Interviewer: What is the target, and where does the antibody sit?

Designer: It is an HTH-like domain-containing protein from Enterobacterales. The antibody Fv covers a helical surface and an adjoining loop. All structures and binding outcomes here come from computation rather than measurement.

Interviewer: The target sequence is: MKYVFIEKHQAEFSIKAMCRVLQVARSGWYAWRQRRHQINRRQQFRLVCDDAVRQTFAKAKQRYGAPRLADELPEYNIKTIAASLRRQGLRAKASRRFSPLSYREHV

The starting Fv is: VH: DVQLQESGPSLVKPSQTLSLTCSVTGDSVTRNNWSWIRKFPGNRLEYMGFVRRSGSTTYNPSLKSRISITRDTSKNQYYLDLNSVTTEDTATYYCANQQLSYWGQGTLVTVSA VL: DIVLTQSPATLSVTPGNSVSLSCRASQSVLSNLHWYQQKSHESPRLLIKYAKYLESGIPSRFSGSGSGTDFTLSINSVETEDFGMYFCQQYFSDHGTFGGGTKLEIK

Computed backbone of the complex, before any changes:
């Protein structure tokens, strides 16, 4: 709450002055800002990754699992792509014969 | 930092093979997918093709009878060969990763008798 | 081939004003549409990936929108360093294709 005020007005007033008036430590403000920045970076990475995986999965007509998608998306490792597929509920289409794979039946 | 640098001749005669090298630093040529793009006079860009980290390739259909993209893992380089060139192949040639987030500086190749 | 039509071909703008650049695909590319800037005597620079995600290091005055066949690159409060060529590129097809470009120039 107080830190959100400082963030909103940091172009208008000094950080030192706002911290003094709001009775917060400057170190607390910098720690809060760093944590906020880290959360935003993780969210952006996931959003871009999930969209890249979804677009590439659709381009492959839903036929590629994580190993083949990794060959198309070299910026992500297989584990990252597999996690993205699970988060989005994306499963590769089975062949006409039953597959021995264990990760189907997810909506 | 990933850096890409094109090298090769700036002048090629018609009917010859245009051969370019891309030297990769800051990444392994086997860890990424690598592409060739060219820019014609008049600012038209053409995606020529790429080689995957698996070694397989995908080429622009308009070029597939003339183009070859290969790698040398020991030199950390990949290559463009374009056969049977004409004056219409005069362009600035760029190497780039497949996502086109890293580009070389480009090299102008003129095809002229 | 998937044809990308960019409009206008040339856009004159006074610095500080905002602009929108259009890219229209001949068939749906879902969100597999990317935006590049190329200044005189420079290599292209990726601005926006997957229609809307800003590449790292690109100013927040750039934004992208659209899906399917209609896409827009927006520049809020154009700066003098923004003048140059802008290209859209689709990667829904295997080899990808580029639009013909929009030249952004000073008014």
């Amino acid at each position: 709450m107080k830190y959100v005020f400082i963030e909103k007005h940091q172009a208008e007033f000094s950080i030192k002055a706002m911290c003094r008036v709001l009775q917060v430590a400057r170190s607390g403000w910098y720690a809060w800002r760093q944590r906020r920045h880290q959360i935003n970076r993780r969210q952006q990475f996931r959003l871009v990754c999930d969209d890249a995986v979804r677009q590439t999965f659709a381009k492959a007509k839903q036929r590629y699992g994580a190993p083949r998608l990794a060959d198309e998306l070299p910026e992500y490792n297989i584990k990252t792509i597999a996690a993205s597929l699970r988060r989005q509920g994306l499963r590769a289409k089975a062949s006409r014969r039953f597959s021995p794979l264990s990760y189907r039946e997810h909506v | 930092d990933v850096q890409l640098q094109e090298s090769g001749p700036s002048l090629v005669k018609p009917s010859q093979t245009l051969s370019l090298t891309c030297s990769v630093t800051g990444d392994s040529v086997t860890r990424n997918n690598w592409s060739w793009i060219r820019k014609f006079p008049g600012n038209r860009l053409e995606y020529m093709g790429f080689v995957r980290r698996s070694g397989s390739t995908t080429y622009n259909p308009s070029l597939k009878s003339r183009i070859s993209i290969t790698r040398d893992t020991s030199k950390n380089q990949y290559y463009l060969d374009l056969n049977s060139v004409t004056t219409e192949d005069t362009a600035t040639y760029y190497c780039a990763n497949q996502q086109l987030s890293y580009w070389g500086q480009g090299t102008l190749v003129t095809v002229s008798a | 081939d998937i044809v990308l039509t960019q409009s206008p071909a040339t856009l004159s703008v006074t610095p500080g004003n905002s602009v929108s650049l259009s890219c229209r695909a001949s068939q749906s590319v879902l969100s597999n549409l990317h935006w590049y800037q190329q200044k005189s005597h420079e290599s292209p620079r990726l601005l926006i990936k997957y229609a809307k995600y800003l590449e790292s290091g690109i100013p927040s005055r750039f934004s992208g929108s659209g899906s399917g066949t209609d896409f827009t690159l927006s520049i809020n409060s154009v700066e003098t360093e923004d003048f140059g060529m802008y290209f859209c590129q689709q990667y829904f097809s295997d080899h990808g294709t580029f639009g013909g470009g929009t030249k952004l120039e000073i008014k």

How do we tell their residues apart?

Designer: Antibody residues carry VH or VL, numbered sequentially along each chain. Unprefixed residues are the target's, whose site lies within L47 to K59 and A70 to Y76. Each variant is compared with the reference, the best design so far.

Interviewer: What does VH R52A with VL D94N do?

Designer: The pair is predicted to weaken binding. VH R52 rests against D71 and forms a salt bridge with E72. Alanine does neither, and the hydrogen bond from VH S54 to D71 also goes. VL position 94 only grazes K59 either way, so the missing arginine is the likelier cause, though it isn't isolated.

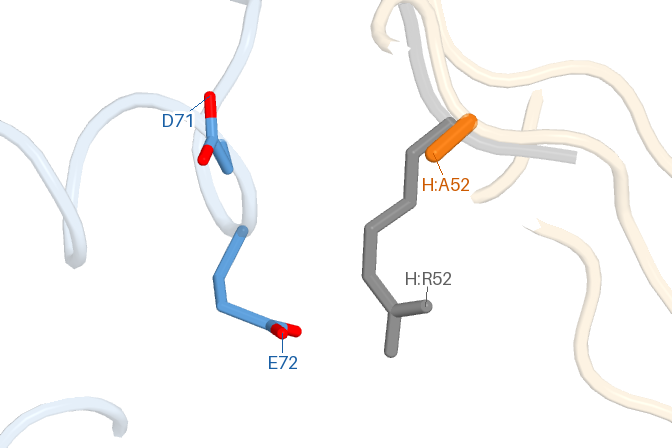
VH R52A beside D71 and E72, with the old side chain gray, the new one orange and target residues blue. Throughout, dashed lines are the polar contacts of just the one model drawn; some don't hold up in repeat predictions, and the text doesn't count them.

Interviewer: And VH R52K with VH R53Y?

Designer: That variant is expected to be a far weaker binder. Lysine keeps the E72 salt bridge but no longer lies against D71. Tyrosine contacts and hydrogen-bonds to D71, giving up VH R53's bond to the A70 backbone and its contact with P74. VH S54 loses its D71 bond. Keeping the salt bridge apparently isn't enough.

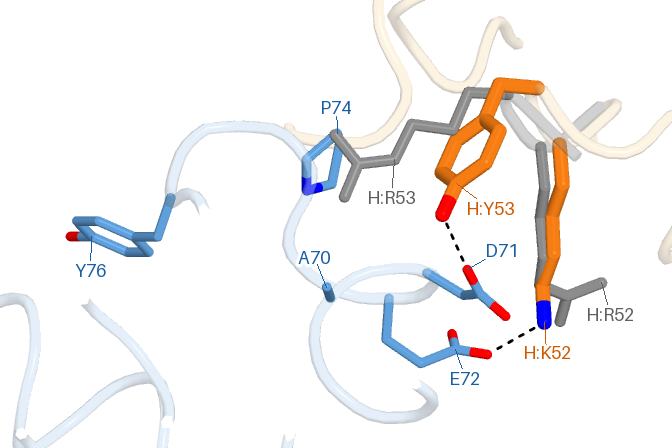
VH R52K and VH R53Y with A70, D71, E72, P74 and Y76.

Interviewer: How does VL L30F fare?

Designer: It is predicted to be tolerated, without gain, so leucine stays. This CDR-L1 residue skims Q55 and A58, while phenylalanine skims only Q55. The ring seems to find little to grip.

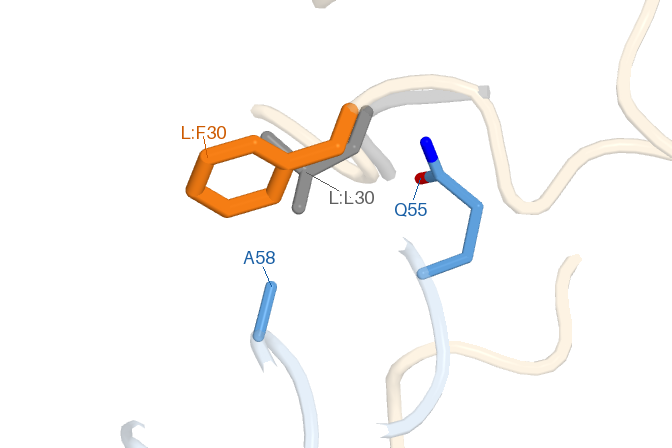
VL L30F near Q55 and A58.

Interviewer: What about VL Y53N?

Designer: This mutation is predicted to strengthen binding and enters the reference. In CDR-L2, tyrosine lies against L47, V48 and D51, hydrogen-bonding to D51. Asparagine keeps that bond and the V48 contact. Meanwhile VL K52 gains a salt bridge with D51, VL Y50 meets D51, and VL S31 settles against Q55. The smaller side chain may let its neighbors approach the helix.

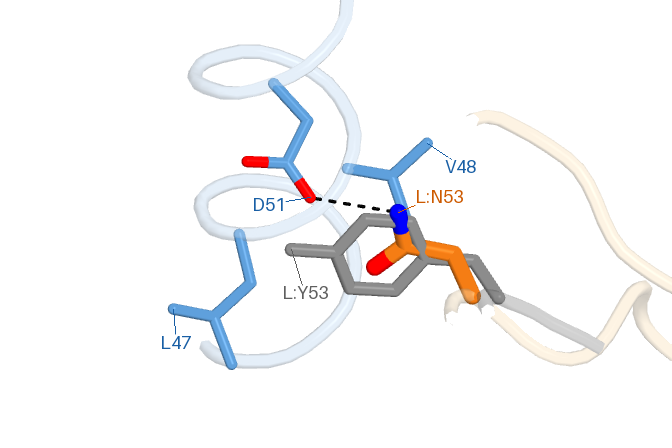
VL Y53N with L47, V48 and D51.

Interviewer: What happens with VL D94A?

Designer: Predicted binding is essentially unchanged, and the reference stands. Both side chains only brush K59, suggesting that this CDR-L3 charge contributes little in the present arrangement.

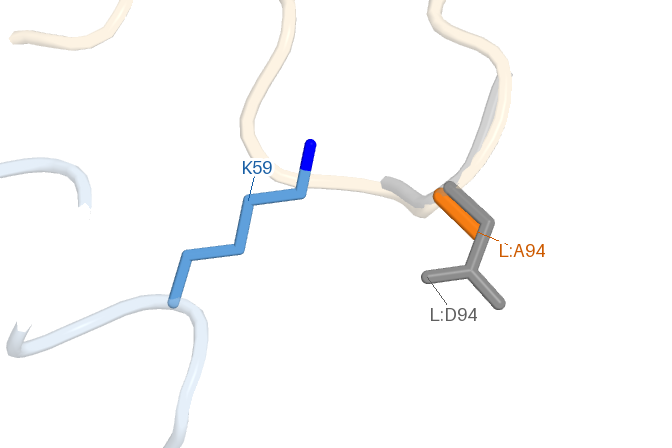
VL D94A near K59.

Interviewer: And VL S31P?

Designer: It is predicted to be severely damaging. Proline still touches Q55, but serine's backbone hydrogen bond to Q55 disappears, as does that of VL N32. Proline lacks an amide hydrogen and restricts the backbone, which could explain both losses.

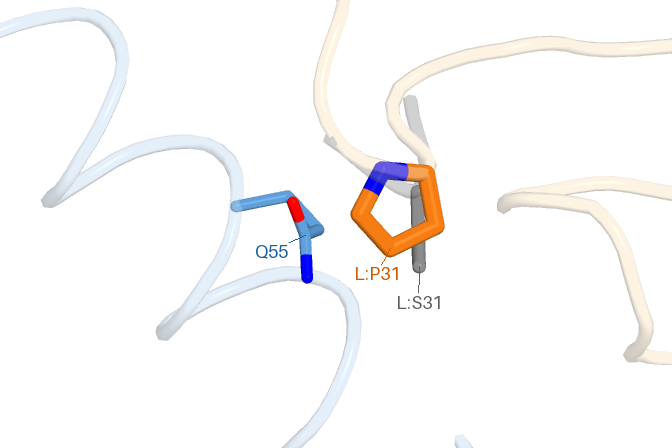
VL S31P beside Q55.

Interviewer: What comes of VL L30I with VL Y50F?

Designer: The calculation disfavors them. Isoleucine stays as peripheral as leucine. Phenylalanine, lacking tyrosine's hydroxyl, holds on to A52 and Q55 but loses D51, and VL N32 stops resting against Q55. The hydroxyl may suit this polar patch, though either mutation could be responsible.

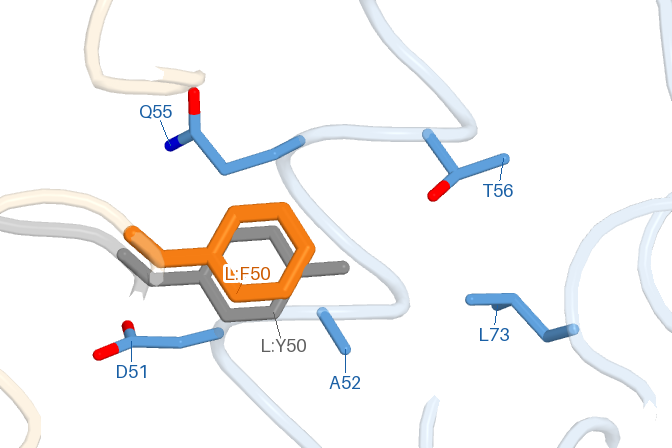
VL Y50F with D51, A52, Q55, T56 and L73.

Interviewer: How about VL V29L?

Designer: It is predicted to diminish binding. Either residue hardly reaches Q55, yet VL F92 loses contact with K59. The effect may be indirect, with the larger side chain nudging nearby loops.

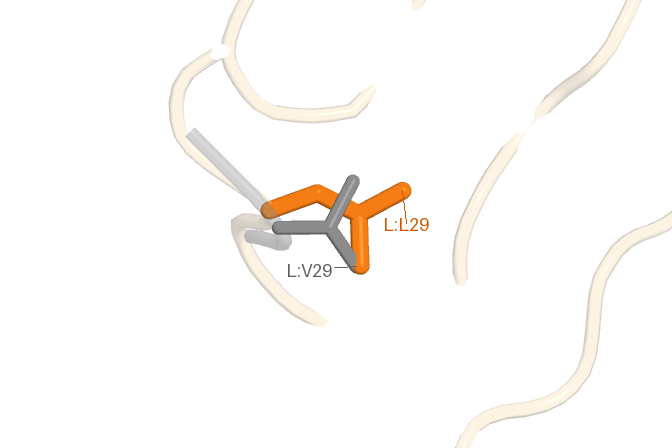
A close-up of VL V29L.

Interviewer: What does VH N33G with VH S54D give?

Designer: It is expected to be a weaker binder. Glycine gives up asparagine's hydrogen bond to the D71 backbone and most of its P74 contact, while aspartate puts a negative charge near the acidic D71. New contacts appear, including a salt bridge from VH R53 to D71 and a bond from VH Q98 to the E72 backbone, but apparently don't compensate.

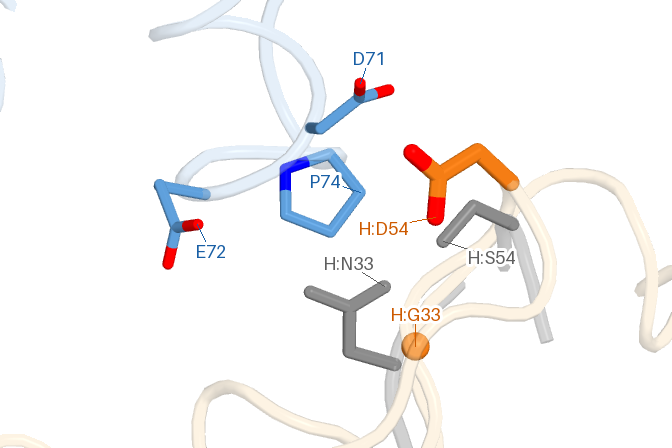
VH N33G and VH S54D with D71, E72 and P74.

Interviewer: And VH S54N with VL S93D?

Designer: Together they are predicted to boost binding, and both join the reference. Asparagine remains at the fringe of D71, and aspartate keeps serine's backbone bond to K59. Nearby, VL D94 gains a salt bridge with K59, and VL Y91 trades its backbone bond to that lysine for packing. VL F92 slips off K59, and VH N32 off P74. Extra negative charge near a lysine plausibly helps, but neither mutation can be credited alone.

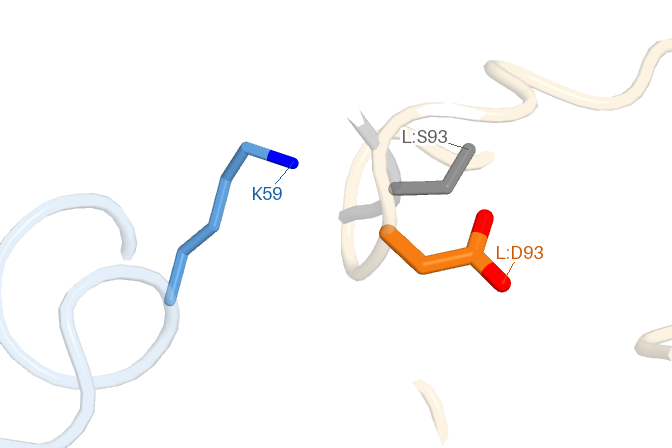
VL S93D beside K59.

Interviewer: What is the effect of VL N32D?

Designer: It is predicted to weaken binding sharply. Aspartate still touches Q55 but loses the backbone bond to it, and VL S31 no longer nestles there. At K59, VL D93 loses its backbone bond, while VL Y91 reverts from packing to hydrogen bonding. The side chains are similar in size, so the charge probably unsettles this network.

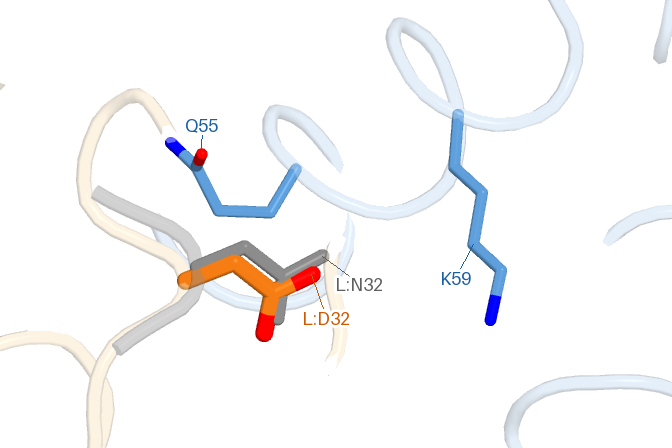
VL N32D with Q55 and K59.

Interviewer: How do VH R52L and VL D93I fare together?

Designer: They are strongly disfavored by the calculation, and the antibody docks differently. Arginine's contacts with D71 and E72 give way to leucine against A52, and isoleucine meets A58 instead of bonding to K59. Replacing complementary charges with hydrocarbon may remove what orients the Fv.

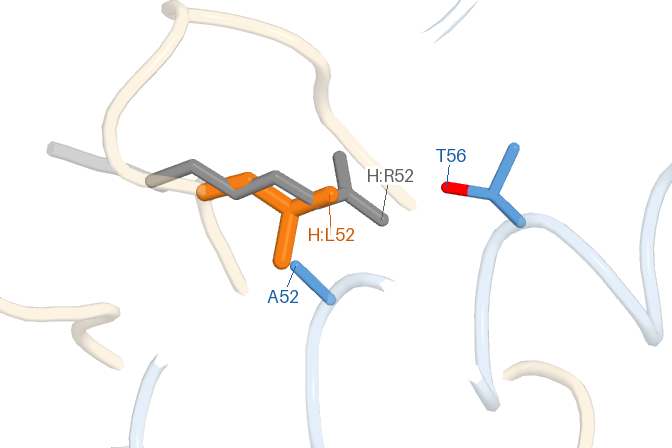
VH R52L with A52 and T56, the old binder superimposed on the new pose.

Interviewer: What about VL L30S?

Designer: It is predicted to be neutral and isn't carried forward. Serine adds a hydrogen bond to Q55, but VL S31 loses its packing there, so the changes may cancel.

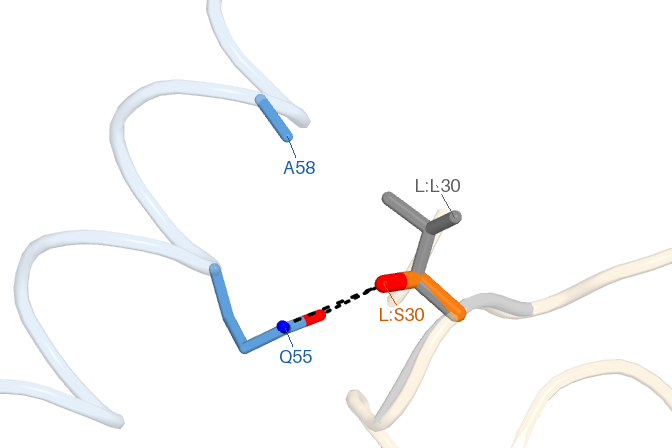
VL L30S near Q55 and A58.

Interviewer: And VH N32W?

Designer: Tryptophan is predicted to be tolerated, leaving the reference as it is. It spreads over P74 and E75, whereas asparagine scarcely reaches P74. However, VH R53 loses a bond to the P74 backbone and VL S31 its packing on Q55, perhaps offsetting the added surface.

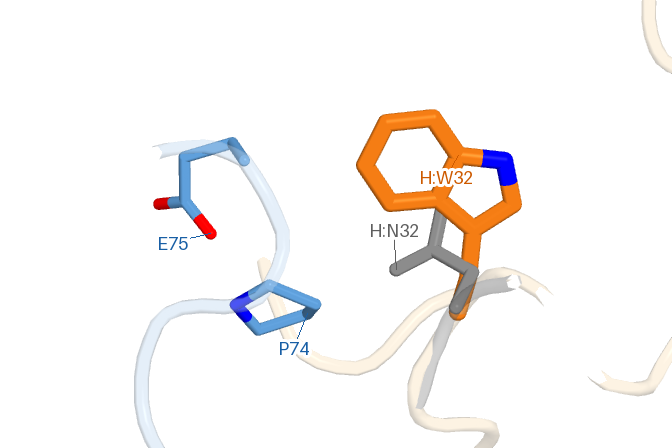
VH N32W with P74 and E75.

Interviewer: What happens with VH N33W and VL K52H?

Designer: The combination is predicted to diminish binding greatly. Tryptophan keeps the D71 backbone bond and covers D71, E72 and P74, but VH R52 loses its hold on D71 and E72, possibly through crowding. Histidine replaces lysine's salt bridge to D51 with a hydrogen bond. VL D94 also nears the like-charged E72, and VL Y91 leaves K59. The mutations' shares can't be separated.

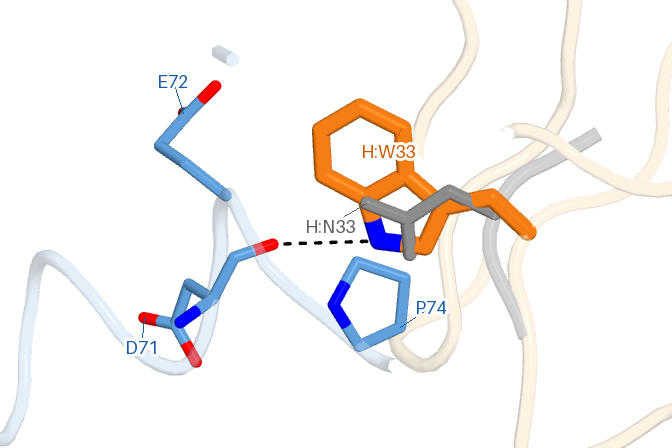
VH N33W with D71, E72 and P74.

Interviewer: Which design is best overall?

Designer: The one carrying VH S54N, VL Y53N and VL S93D. It is expected to be a stronger binder than the start, with moderate confidence in its modelled interface.

Its sequence is: VH: DVQLQESGPSLVKPSQTLSLTCSVTGDSVTRNNWSWIRKFPGNRLEYMGFVRRNGSTTYNPSLKSRISITRDTSKNQYYLDLNSVTTEDTATYYCANQQLSYWGQGTLVTVSA VL: DIVLTQSPATLSVTPGNSVSLSCRASQSVLSNLHWYQQKSHESPRLLIKYAKNLESGIPSRFSGSGSGTDFTLSINSVETEDFGMYFCQQYFDDHGTFGGGTKLEIK

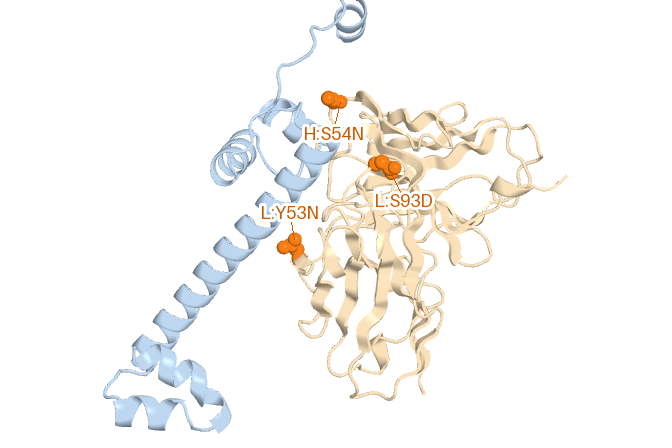
The final complex, with the target pale blue, the binder pale orange and side chains differing from the start as orange spheres.

Interviewer: So what does this target want from a binder?

Designer: The predictions favor matched charges and backbone hydrogen bonds. From A70 to E75, that means arginines at VH 52 and 53, a compact amide at VH 33, and VH Q99 bonding to E75, although that glutamine is never varied. Around D51, they favor a small polar residue at VL 53, alongside VL K52 and VL Y50. Q55 is held by the backbones of VL S31 and VL N32, and K59 by VL Y91 and the acidic VL D93 and VL D94.

They disfavor proline at VL 31, aspartate at VL 32 and leucine at VL 29. Paired mutations also caution against replacing VH R52, putting glycine or tryptophan at VH 33, or placing an acid beside D71. VL 30 and VH 32 accept substitutions, but extra bulk there brings no predicted gain.